Q: The target is a universal stress protein from Alicyclobacillaceae: MKRILYATDGSKSAQNAGQMAADIMNGFPEAQLIVLYVSTELAYPYNVGIEDYMEAERARAAEIETNVREELLSKFSPRTEFRYEVGRPALVICEVADEEDVDLVIVGSHGRNAIDRMFLGSVSNAVLQRSKQPVLVVKGV

The starting binder is an antibody Fv: VH: EVKLQESGGGLVQPGGSLKLSCATSGFTFSSYAMYWVRQTPEKRLEWVAYIGRNRRKTYYPDTVKGRFTISRDNAKNTLYLQMSRLKSEDTAMYYCARFSISKPMDYWGQGTTVTVSS VL: DIVLTQSPSSLSASLGDTITITCHASQNFLFRASWYQQKPGNIPKLLIYKAFFLQTGVPSRFSGSGSGTGFTLTISSLQPEDIATYYCQQGPLYSMTFGGGTKLEIK

Predicted structure:
């Protein structure tokens, strides 16, 4: 276990996946962790909200990085990289995982609101279907 | 200062082989994926090879797959393109370009010319 | 590979004009859409990335826009140094594809 990708959208399910990533990092002292936040695709440029949307997304990415560093990464700081990307989440997660040749992709089972009767949220399901790497889906309460 | 410099181009007969090199400096080479991109005599730009920053991931279009091999030596900050079974349609200016998901091909080399002619 | 259709293939305009170059893609990778400038005798240079963002050092008279599978480069207040061929680019990580190019001439 040398390289791990943990994808987060800041949701509770993603935070539970973050704790699992930390536990795995404890078990593999040589492992490197990539923490990935993906902003969804941009609104159209003639939409007056695009610059405001992107600024809000940068602020959210910074907030997620701060929270992850304070709660997870202080122990793993020299072995952790935070990445902010823009695009379709499942596509970008799988592209980064493949580019980085990770050994494991860790995601939460659901995003912010979709825990109920669904087995998996749309992003985690798409990651499972598209990933060339092993995927760990962490179900949280 | 980011610099990329290709070399190894020249005149070759159909069916021949060439190996191109791209020397890099001014950035952390091992942190970037790399592309080879060619420009045809008709001025069209075409990607011909991709290599990930860790050397495990390589991709090629069908037009060159099986004939071209991209590689890199991160210790020497050098990218390579081995070309075999060259065809007249491979005649082009060949560029190396650095790449990341965040910002594609922001720096290109000066190019090296490959001419495939009888 | 995706197919990019860039139009027009050539364009003649006057100094001070505003011009638009359009690119259509067979699939939506707008978040990775880029524009390049290649002046005569020179290598390509990145102008715009992620459809909307100017590369460092690019004048503000260049702008990018797009929605879905269509994206556009706009150049306002044309200057003599804008004589170049312009290329759009888009695609998945491993196969970034270029449009056919637009040769811009200034009368």
């Amino acid at each position: 276990m040398k390289r791990i990708l943990y994808a987060t959208d800041g949701s509770k399910s993603a935070q539970n996946a973050g704790q699992m990533a930390a536990d795995i990092m404890n078990g593999f002292p040589e492992a490197q962790l990539i923490v990935l936040y993906v902003s969804t695709e941009l609104a159209y440029p003639y939409n007056v909200g695009i610059e405001d949307y992107m600024e809000a997304e940068r602020a959210r990415a910074a907030e997620i990085e701060t929270n992850v560093r304070e709660e997870l990464l202080s122990k793993f700081s020299p072995r952790t990289e935070f990445r902010y990307e823009v695009g379709r989440p499942a596509l970008v997660i799988c592209e980064v995982a493949d580019e980085e040749d990770v050994d494991l992709v860790i995601v939460g089972s659901h995003g912010r609101n979709a825990i109920d009767r669904m087995f998996l949220g749309s992003v985690s399901n798409a990651v499972l279907q598209r990933s060339k790497q092993p995927v760990l889906v962490v179900k949280g309460v | 200062e980011v610099k990329l410099q290709e070399s190894g181009g020249g005149l070759v007969q159909p069916g021949g082989s060439l190996k191109l090199s791209c020397a890099t400096s001014g950035f952390t080479f091992s942190s970037y994926a790399m592309y080879w991109v060619r420009q045809t005599p008709e001025k069209r730009l075409e990607w011909v090879a991709y290599i990930g920053r860790n050397r495990r991931k390589t991709y090629y279009p069908d037009t060159v797959k099986g004939r071209f091999t991209i590689s890199r030596d991160n210790a020497k900050n050098t990218l390579y393109l081995q070309m075999s079974r060259l065809k007249s349609e491979d005649t082009a200016m060949y560029y190396c370009a650095r790449f990341s998901i965040s910002k594609p091909m922001d720096y290109w080399g000066q190019g090296t010319t490959v001419t495939v002619s009888s | 590979d995706i197919v990019l259709t860039q139009s027009p293939s050539s364009l003649s305009a006057s100094l001070g004009d505003t011009i638009t170059i359009t690119c259509h893609a067979s699939q939506n990778f707008l978040f990775r859409a880029s524009w390049y400038q290649q002046k005569p005798g020179n290598i390509p240079k990145l102008l715009i990335y992620k459809a909307f963002f100017l590369q460092t050092g690019v004048p503000s008279r260049f702008s990018g826009s797009g929605s879905g599978t269509g994206f556009t480069l706009t150049i306002s207040s044309l200057q003599p140094e804008d004589i170049a061929t312009y290329y759009c680019q888009q695609g998945p990580l491993y196969s970034m594809t270029f449009g056919g190019g637009t040769k811009l001439e200034i009368k």

Where do they meet?

A: On a largely acidic surface. Heavy CDR2 forms salt bridges with target D98, E100 and D101, and heavy I101 lies against target E85, V96 and E99. Light CDR1 covers target L91 and V92 and pairs its R32 with target E95, while light CDR2 reaches target I50 and M54. Numbering is sequential along each chain. All structures and binding outcomes here are computer predictions, not measurements.

Q: What does the first step, light F29->L, do?

A: It is predicted to weaken binding greatly. The phenylalanine in CDR1 rests on target L91, in a helix, and with leucine the antibody has no reliable placement. Hydrophobicity alone seems insufficient here.

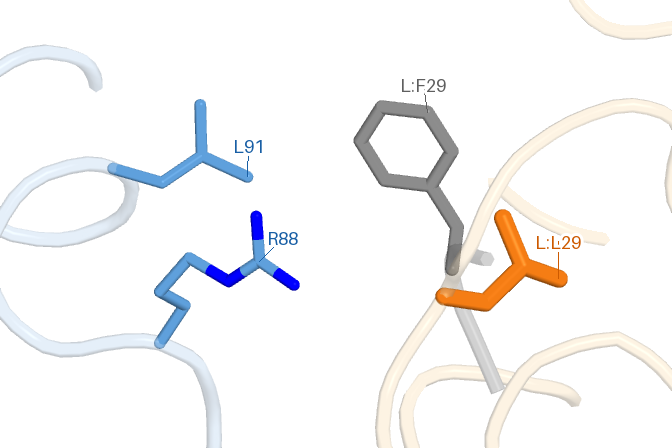
Light F29->L near target R88 and L91, with the old side chain gray, the new one orange and target residues blue. Throughout, dashed lines are the polar contacts of just the one model drawn; a bond that most other predictions lack is treated as absent in the text.

Q: And light P92->G, in CDR3?

A: The modelled interaction is about unchanged, so the parent sequence stays. Proline only grazes target E95, and glycine makes no lasting contact. Light F31 loses target V92 and light F52 loses target L42, at no evident cost.

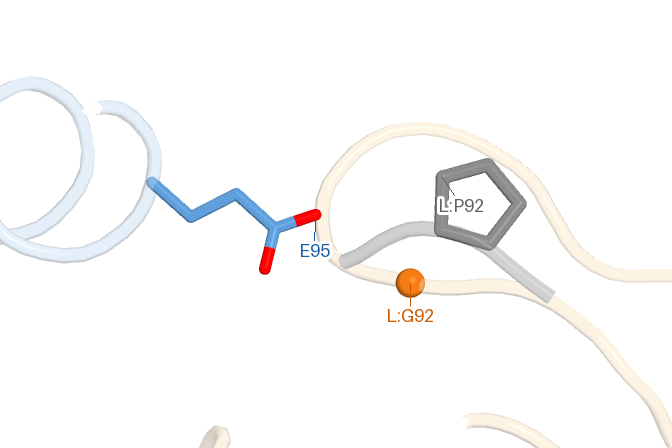
Light P92->G beside target E95.

Q: What about light F29->I?

A: It scores far below the parent sequence. The ring that met target L91 is gone, and no dependable complex emerges. Like leucine, isoleucine may lack the broad face this spot needs.

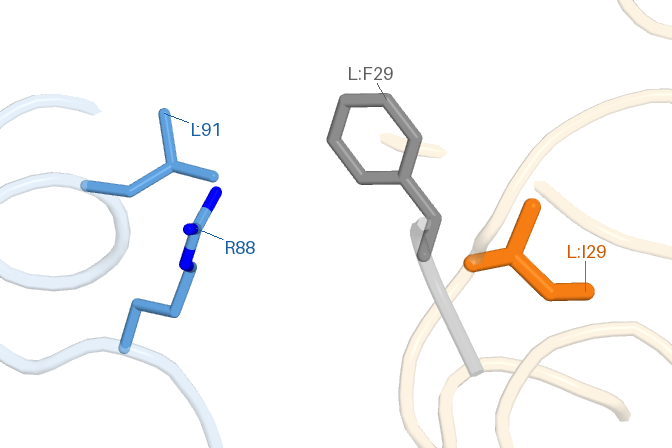
Light F29->I with target R88 and L91.

Q: How does light Y94->N fare?

A: It is predicted to strengthen binding and is kept. This CDR3 tyrosine hydrogen-bonds to target D98, whereas asparagine has no stable partner. The antibody shifts, however: heavy R56 gains a salt bridge to target D103 and heavy I101 a backbone hydrogen bond to target E99, while light F31 and F52 shed some packing. Removing the bulky ring may let the heavy chain settle better.

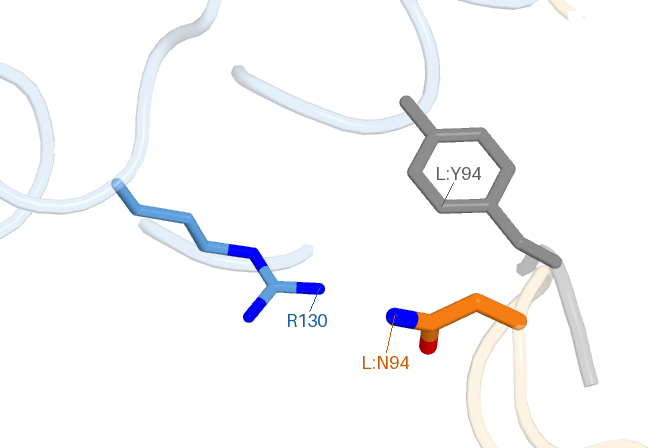
Light Y94->N near target R130, with the old binder laid onto the new pose.

Q: Next, heavy I101->T with light F31->N?

A: The modelled interaction gets much weaker. Heavy I101, in CDR3, lies against target E95, V96 and E99, and light F31 against target E41, I50 and V86. With both made polar, the binding mode becomes uncertain. Lost nonpolar packing is a likely cause, though neither mutation can be singled out.

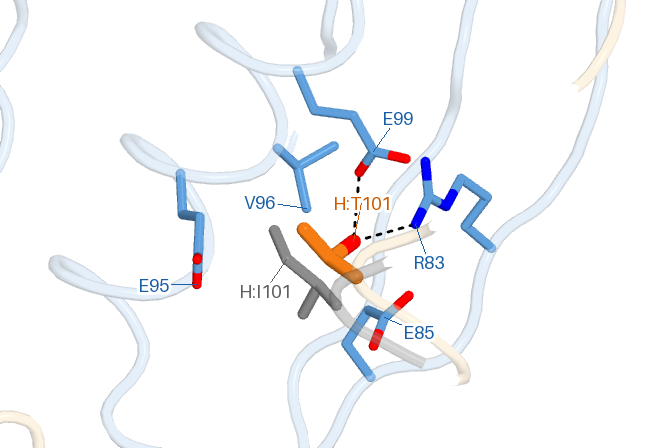
Heavy I101->T among target E85, E95, V96 and E99.

Q: And heavy I101->V alone?

A: It is computed to be strongly unfavorable. Valine keeps isoleucine's packing partners and backbone hydrogen bond, and adds target E85. Elsewhere, heavy R56 loses its bridge to target D103, but heavy N54 gains a hydrogen bond to target D101. The contacts do not explain so large a drop.

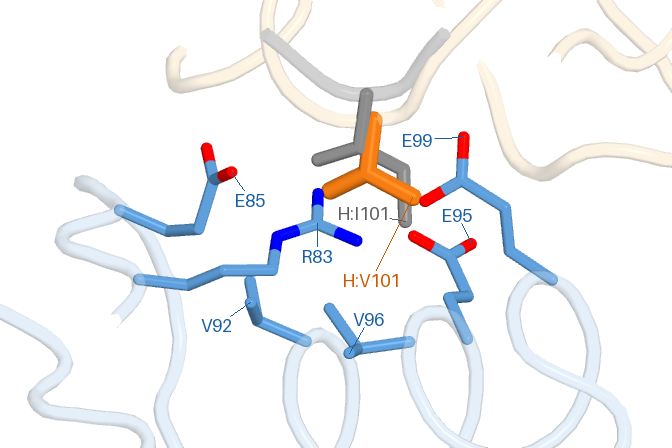
Heavy I101->V with target E85, E95, V96 and E99.

Q: What happens with heavy K57->V, in CDR2?

A: It scores above the parent sequence and replaces it. By now the lysine has lost its initial salt bridges and just leans on target D98, as valine also does. Heavy Y59 gains contact with target K132, heavy S100 with target E99, and light F29 with target R88. A compact side chain may allow a closer fit.

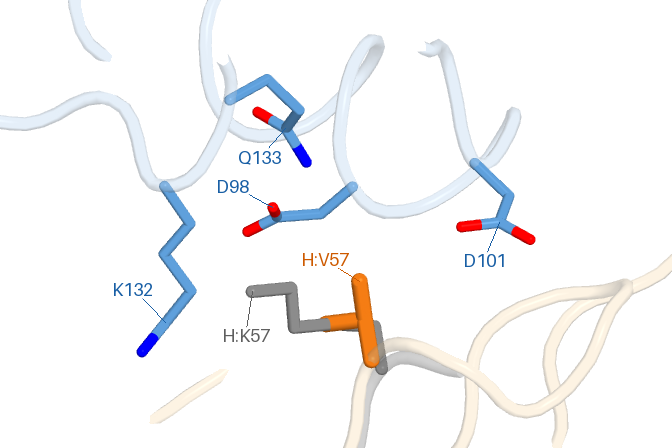
Heavy K57->V near target D98, D101, K132 and Q133.

Q: What of heavy I101->Y with light F31->S?

A: Predicted binding falls sharply. The original residues cover target V96, I50 and their neighbors, but the variant finds no convincing placement. Tyrosine may crowd the target helix, serine may leave a gap, or both.

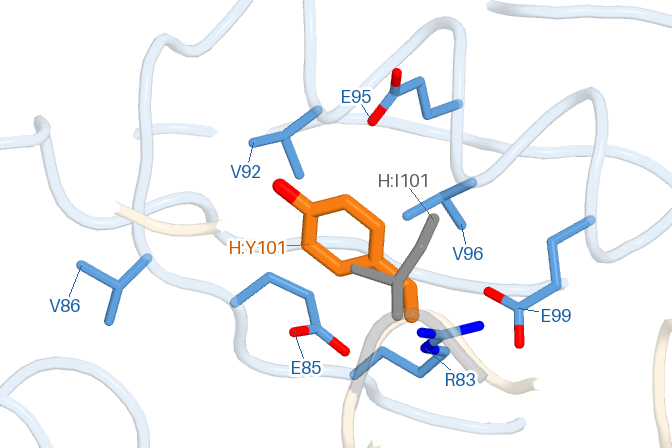
Heavy I101->Y amid target V92, E95, V96 and E99.

Q: And light F52->M with light N94->R?

A: The pair is computed to be unfavorable. In CDR2, methionine only brushes target I50, where the ring sat firmly. Arginine replaces a glancing contact with target R130 by a close approach to target K132, suggesting charge repulsion. Backbone hydrogen bonds to target E41 and Y46 also disappear.

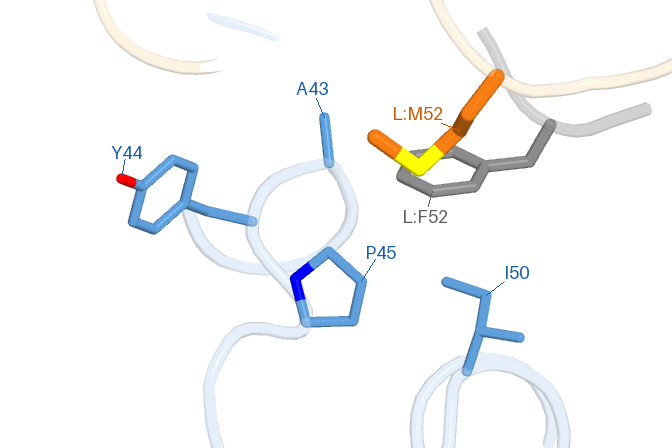
Light F52->M beside target Y44, P45 and I50.

Q: How about heavy Y50->K with light F29->T?

A: This step scores far below the parent sequence, with no trustworthy pose. Heavy Y50 only skims target D98 and E99, whereas light F29 lies against target R88 and L91. Losing the latter ring could suffice, given the earlier steps, but the lysine may contribute.

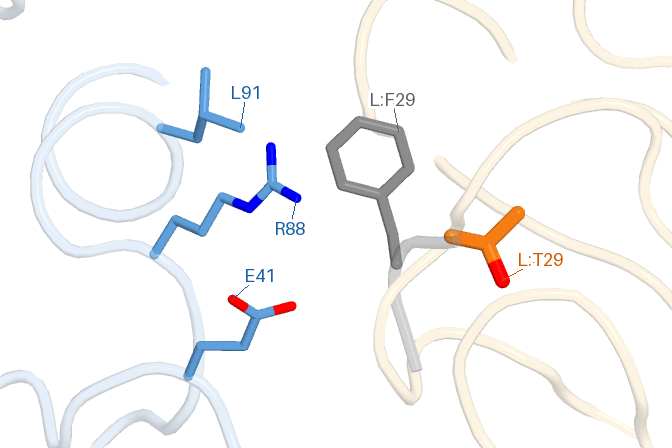
Light F29->T with target E41, R88 and L91.

Q: What do light F29->W and light F31->M do together?

A: They are predicted to weaken binding. Tryptophan holds target L91 but loses R88, while methionine keeps target E41 and V86 and trades I50 for G87. Between them, light L30 loses its backbone hydrogen bond to target E41. Phenylalanines seem to fit this loop better.

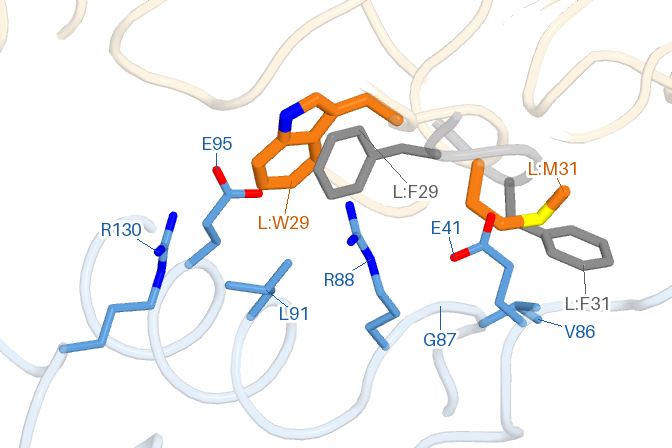
Light F29->W and F31->M near target E41, V86, R88 and L91.

Q: And heavy I101->V with light F52->G?

A: The modelled interaction gets stronger, and both mutations carry forward. Valine preserves isoleucine's contacts, while glycine gives up most of the ring's hold on target I50. Light F31 exchanges target I50 for Y53, and heavy N54 gains a hydrogen bond to target D101. Valine alone fared badly earlier, so its effect seems to depend on light G52, the intervening heavy V57, or both.

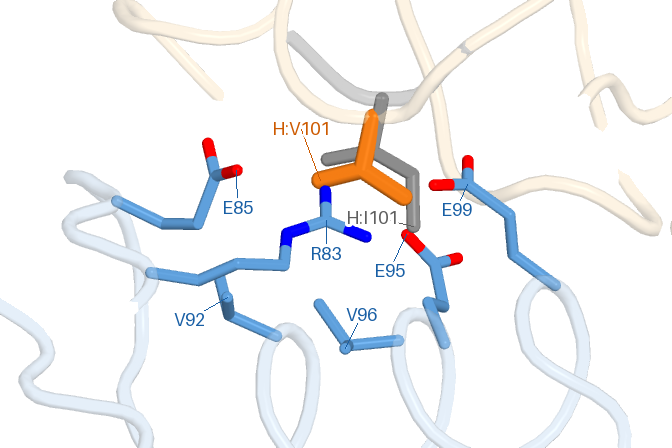
Heavy I101->V facing target E95, V96 and E99.

Q: What about heavy V101->H with light N28->H?

A: That is computed to be highly unfavorable. Light position 28 keeps its backbone hydrogen bond to target R88. Heavy H101 bonds to target E95 but loses valine's contacts with target E99, and heavy S100 and S102 lose hydrogen bonds to target E99 and R83. The larger ring may displace heavy CDR3, though its effect is not isolated.

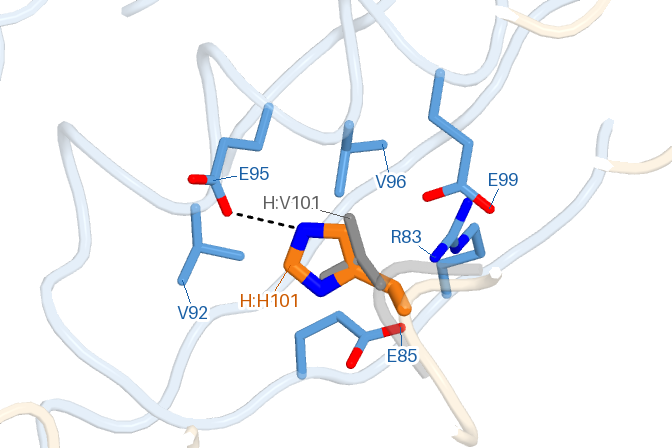
Heavy V101->H among target R83, E85, E95 and E99.

Q: How do heavy G52->S and heavy R53->K fare?

A: They are predicted to strengthen binding and join the parent sequence. Where glycine hardly reached the target, serine meets target E99 and hydrogen-bonds to target D101. Lysine retains arginine's salt bridge to target E100. The backbones of heavy K53, N54 and R56 now bond to target D101 too. This network may outweigh the losses, which include salt bridges to target D101 and E85.

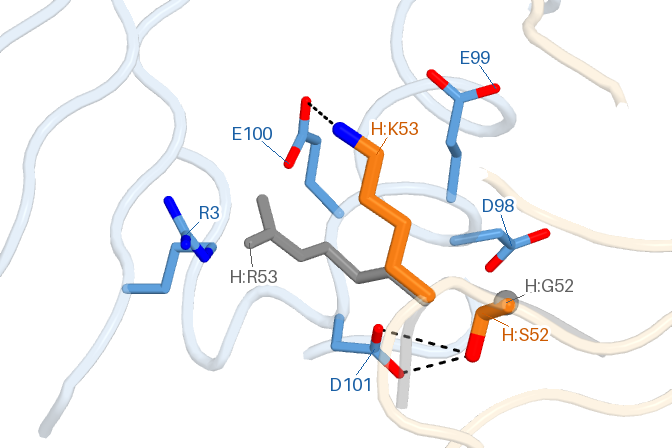
Heavy G52->S and R53->K near target E99, E100 and D101.

Q: And heavy S52->G with light S95->G?

A: The modelled interaction gets weaker. Light position 95 has no persistent contact either way. Heavy position 52 loses its hydrogen bond to target D101, and the neighboring backbone bonds go too, although heavy K53 remains. This suggests that serine organizes the loop, but the light mutation may also cost something.

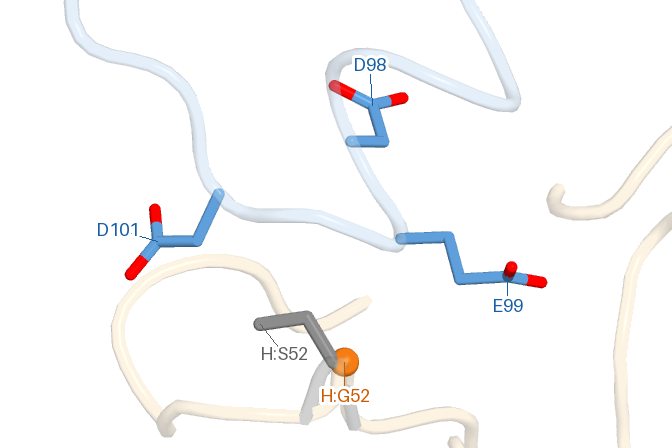
Heavy S52->G beside target D98, E99 and D101.

Q: What comes of heavy Y59->K with light N28->T?

A: It scores about level with the parent sequence and is not kept. Lysine swaps tyrosine's hydrogen bond to target D98 for a salt bridge and loses target K132. Threonine preserves the bond to target R88, which uses the binder's backbone.

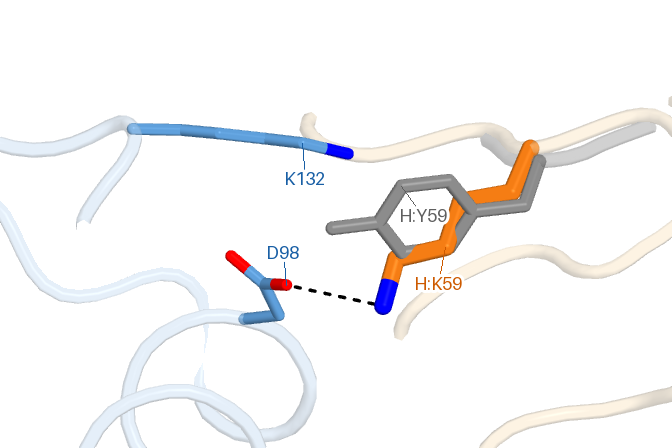
Heavy Y59->K with target D98 and K132.

Q: And heavy Y50->F?

A: Predicted binding is essentially the same, so tyrosine stays. It is marginal to target D98 and E99, and phenylalanine makes no consistent contact, so the hydroxyl appears to add little.

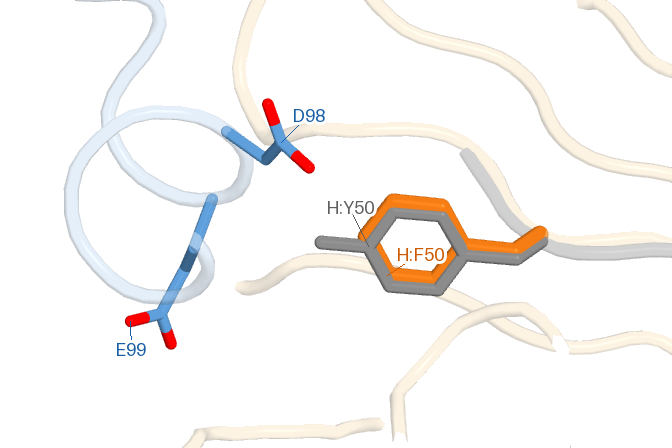
Heavy Y50->F near target D98 and E99.

Q: Which design comes out best overall?

A: The one carrying heavy G52->S, R53->K, K57->V and I101->V with light F52->G and Y94->N. It scores far above the start, and its interface is confidently modelled: VH: EVKLQESGGGLVQPGGSLKLSCATSGFTFSSYAMYWVRQTPEKRLEWVAYISKNRRVTYYPDTVKGRFTISRDNAKNTLYLQMSRLKSEDTAMYYCARFSVSKPMDYWGQGTTVTVSS VL: DIVLTQSPSSLSASLGDTITITCHASQNFLFRASWYQQKPGNIPKLLIYKAGFLQTGVPSRFSGSGSGTGFTLTISSLQPEDIATYYCQQGPLNSMTFGGGTKLEIK

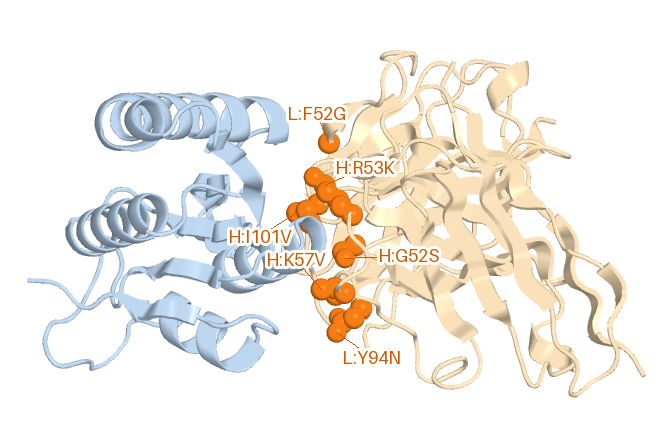
The final complex, with the target pale blue, the binder pale orange and side chains that differ from the start as orange spheres.

Q: So what does this target want from a binder?

A: In the light chain, the predictions favor phenylalanine at 29, against target R88 and L91, and at 31, among target Y44, I50, Y53 and V86. Aliphatic replacements at light 29 are very costly, while the evidence at light 31 comes only from paired mutations.

In the heavy chain, they favor a compact, branched hydrophobic residue at 101 against target V96, with the choice of isoleucine or valine depending on the rest of the binder. Polar or ring-shaped residues there appear only in poorly scoring pairs. The target's acidic stretch from D98 to D103 suits heavy S52 with K53, backbone hydrogen bonds around target D101, and valine at heavy 57. More salt bridges are not automatically better.

At the edges, the predictions favor asparagine over tyrosine at light 94 and accept glycine at light 52 alongside heavy V101. A positive charge at light 94, close to target K132, is probably best avoided.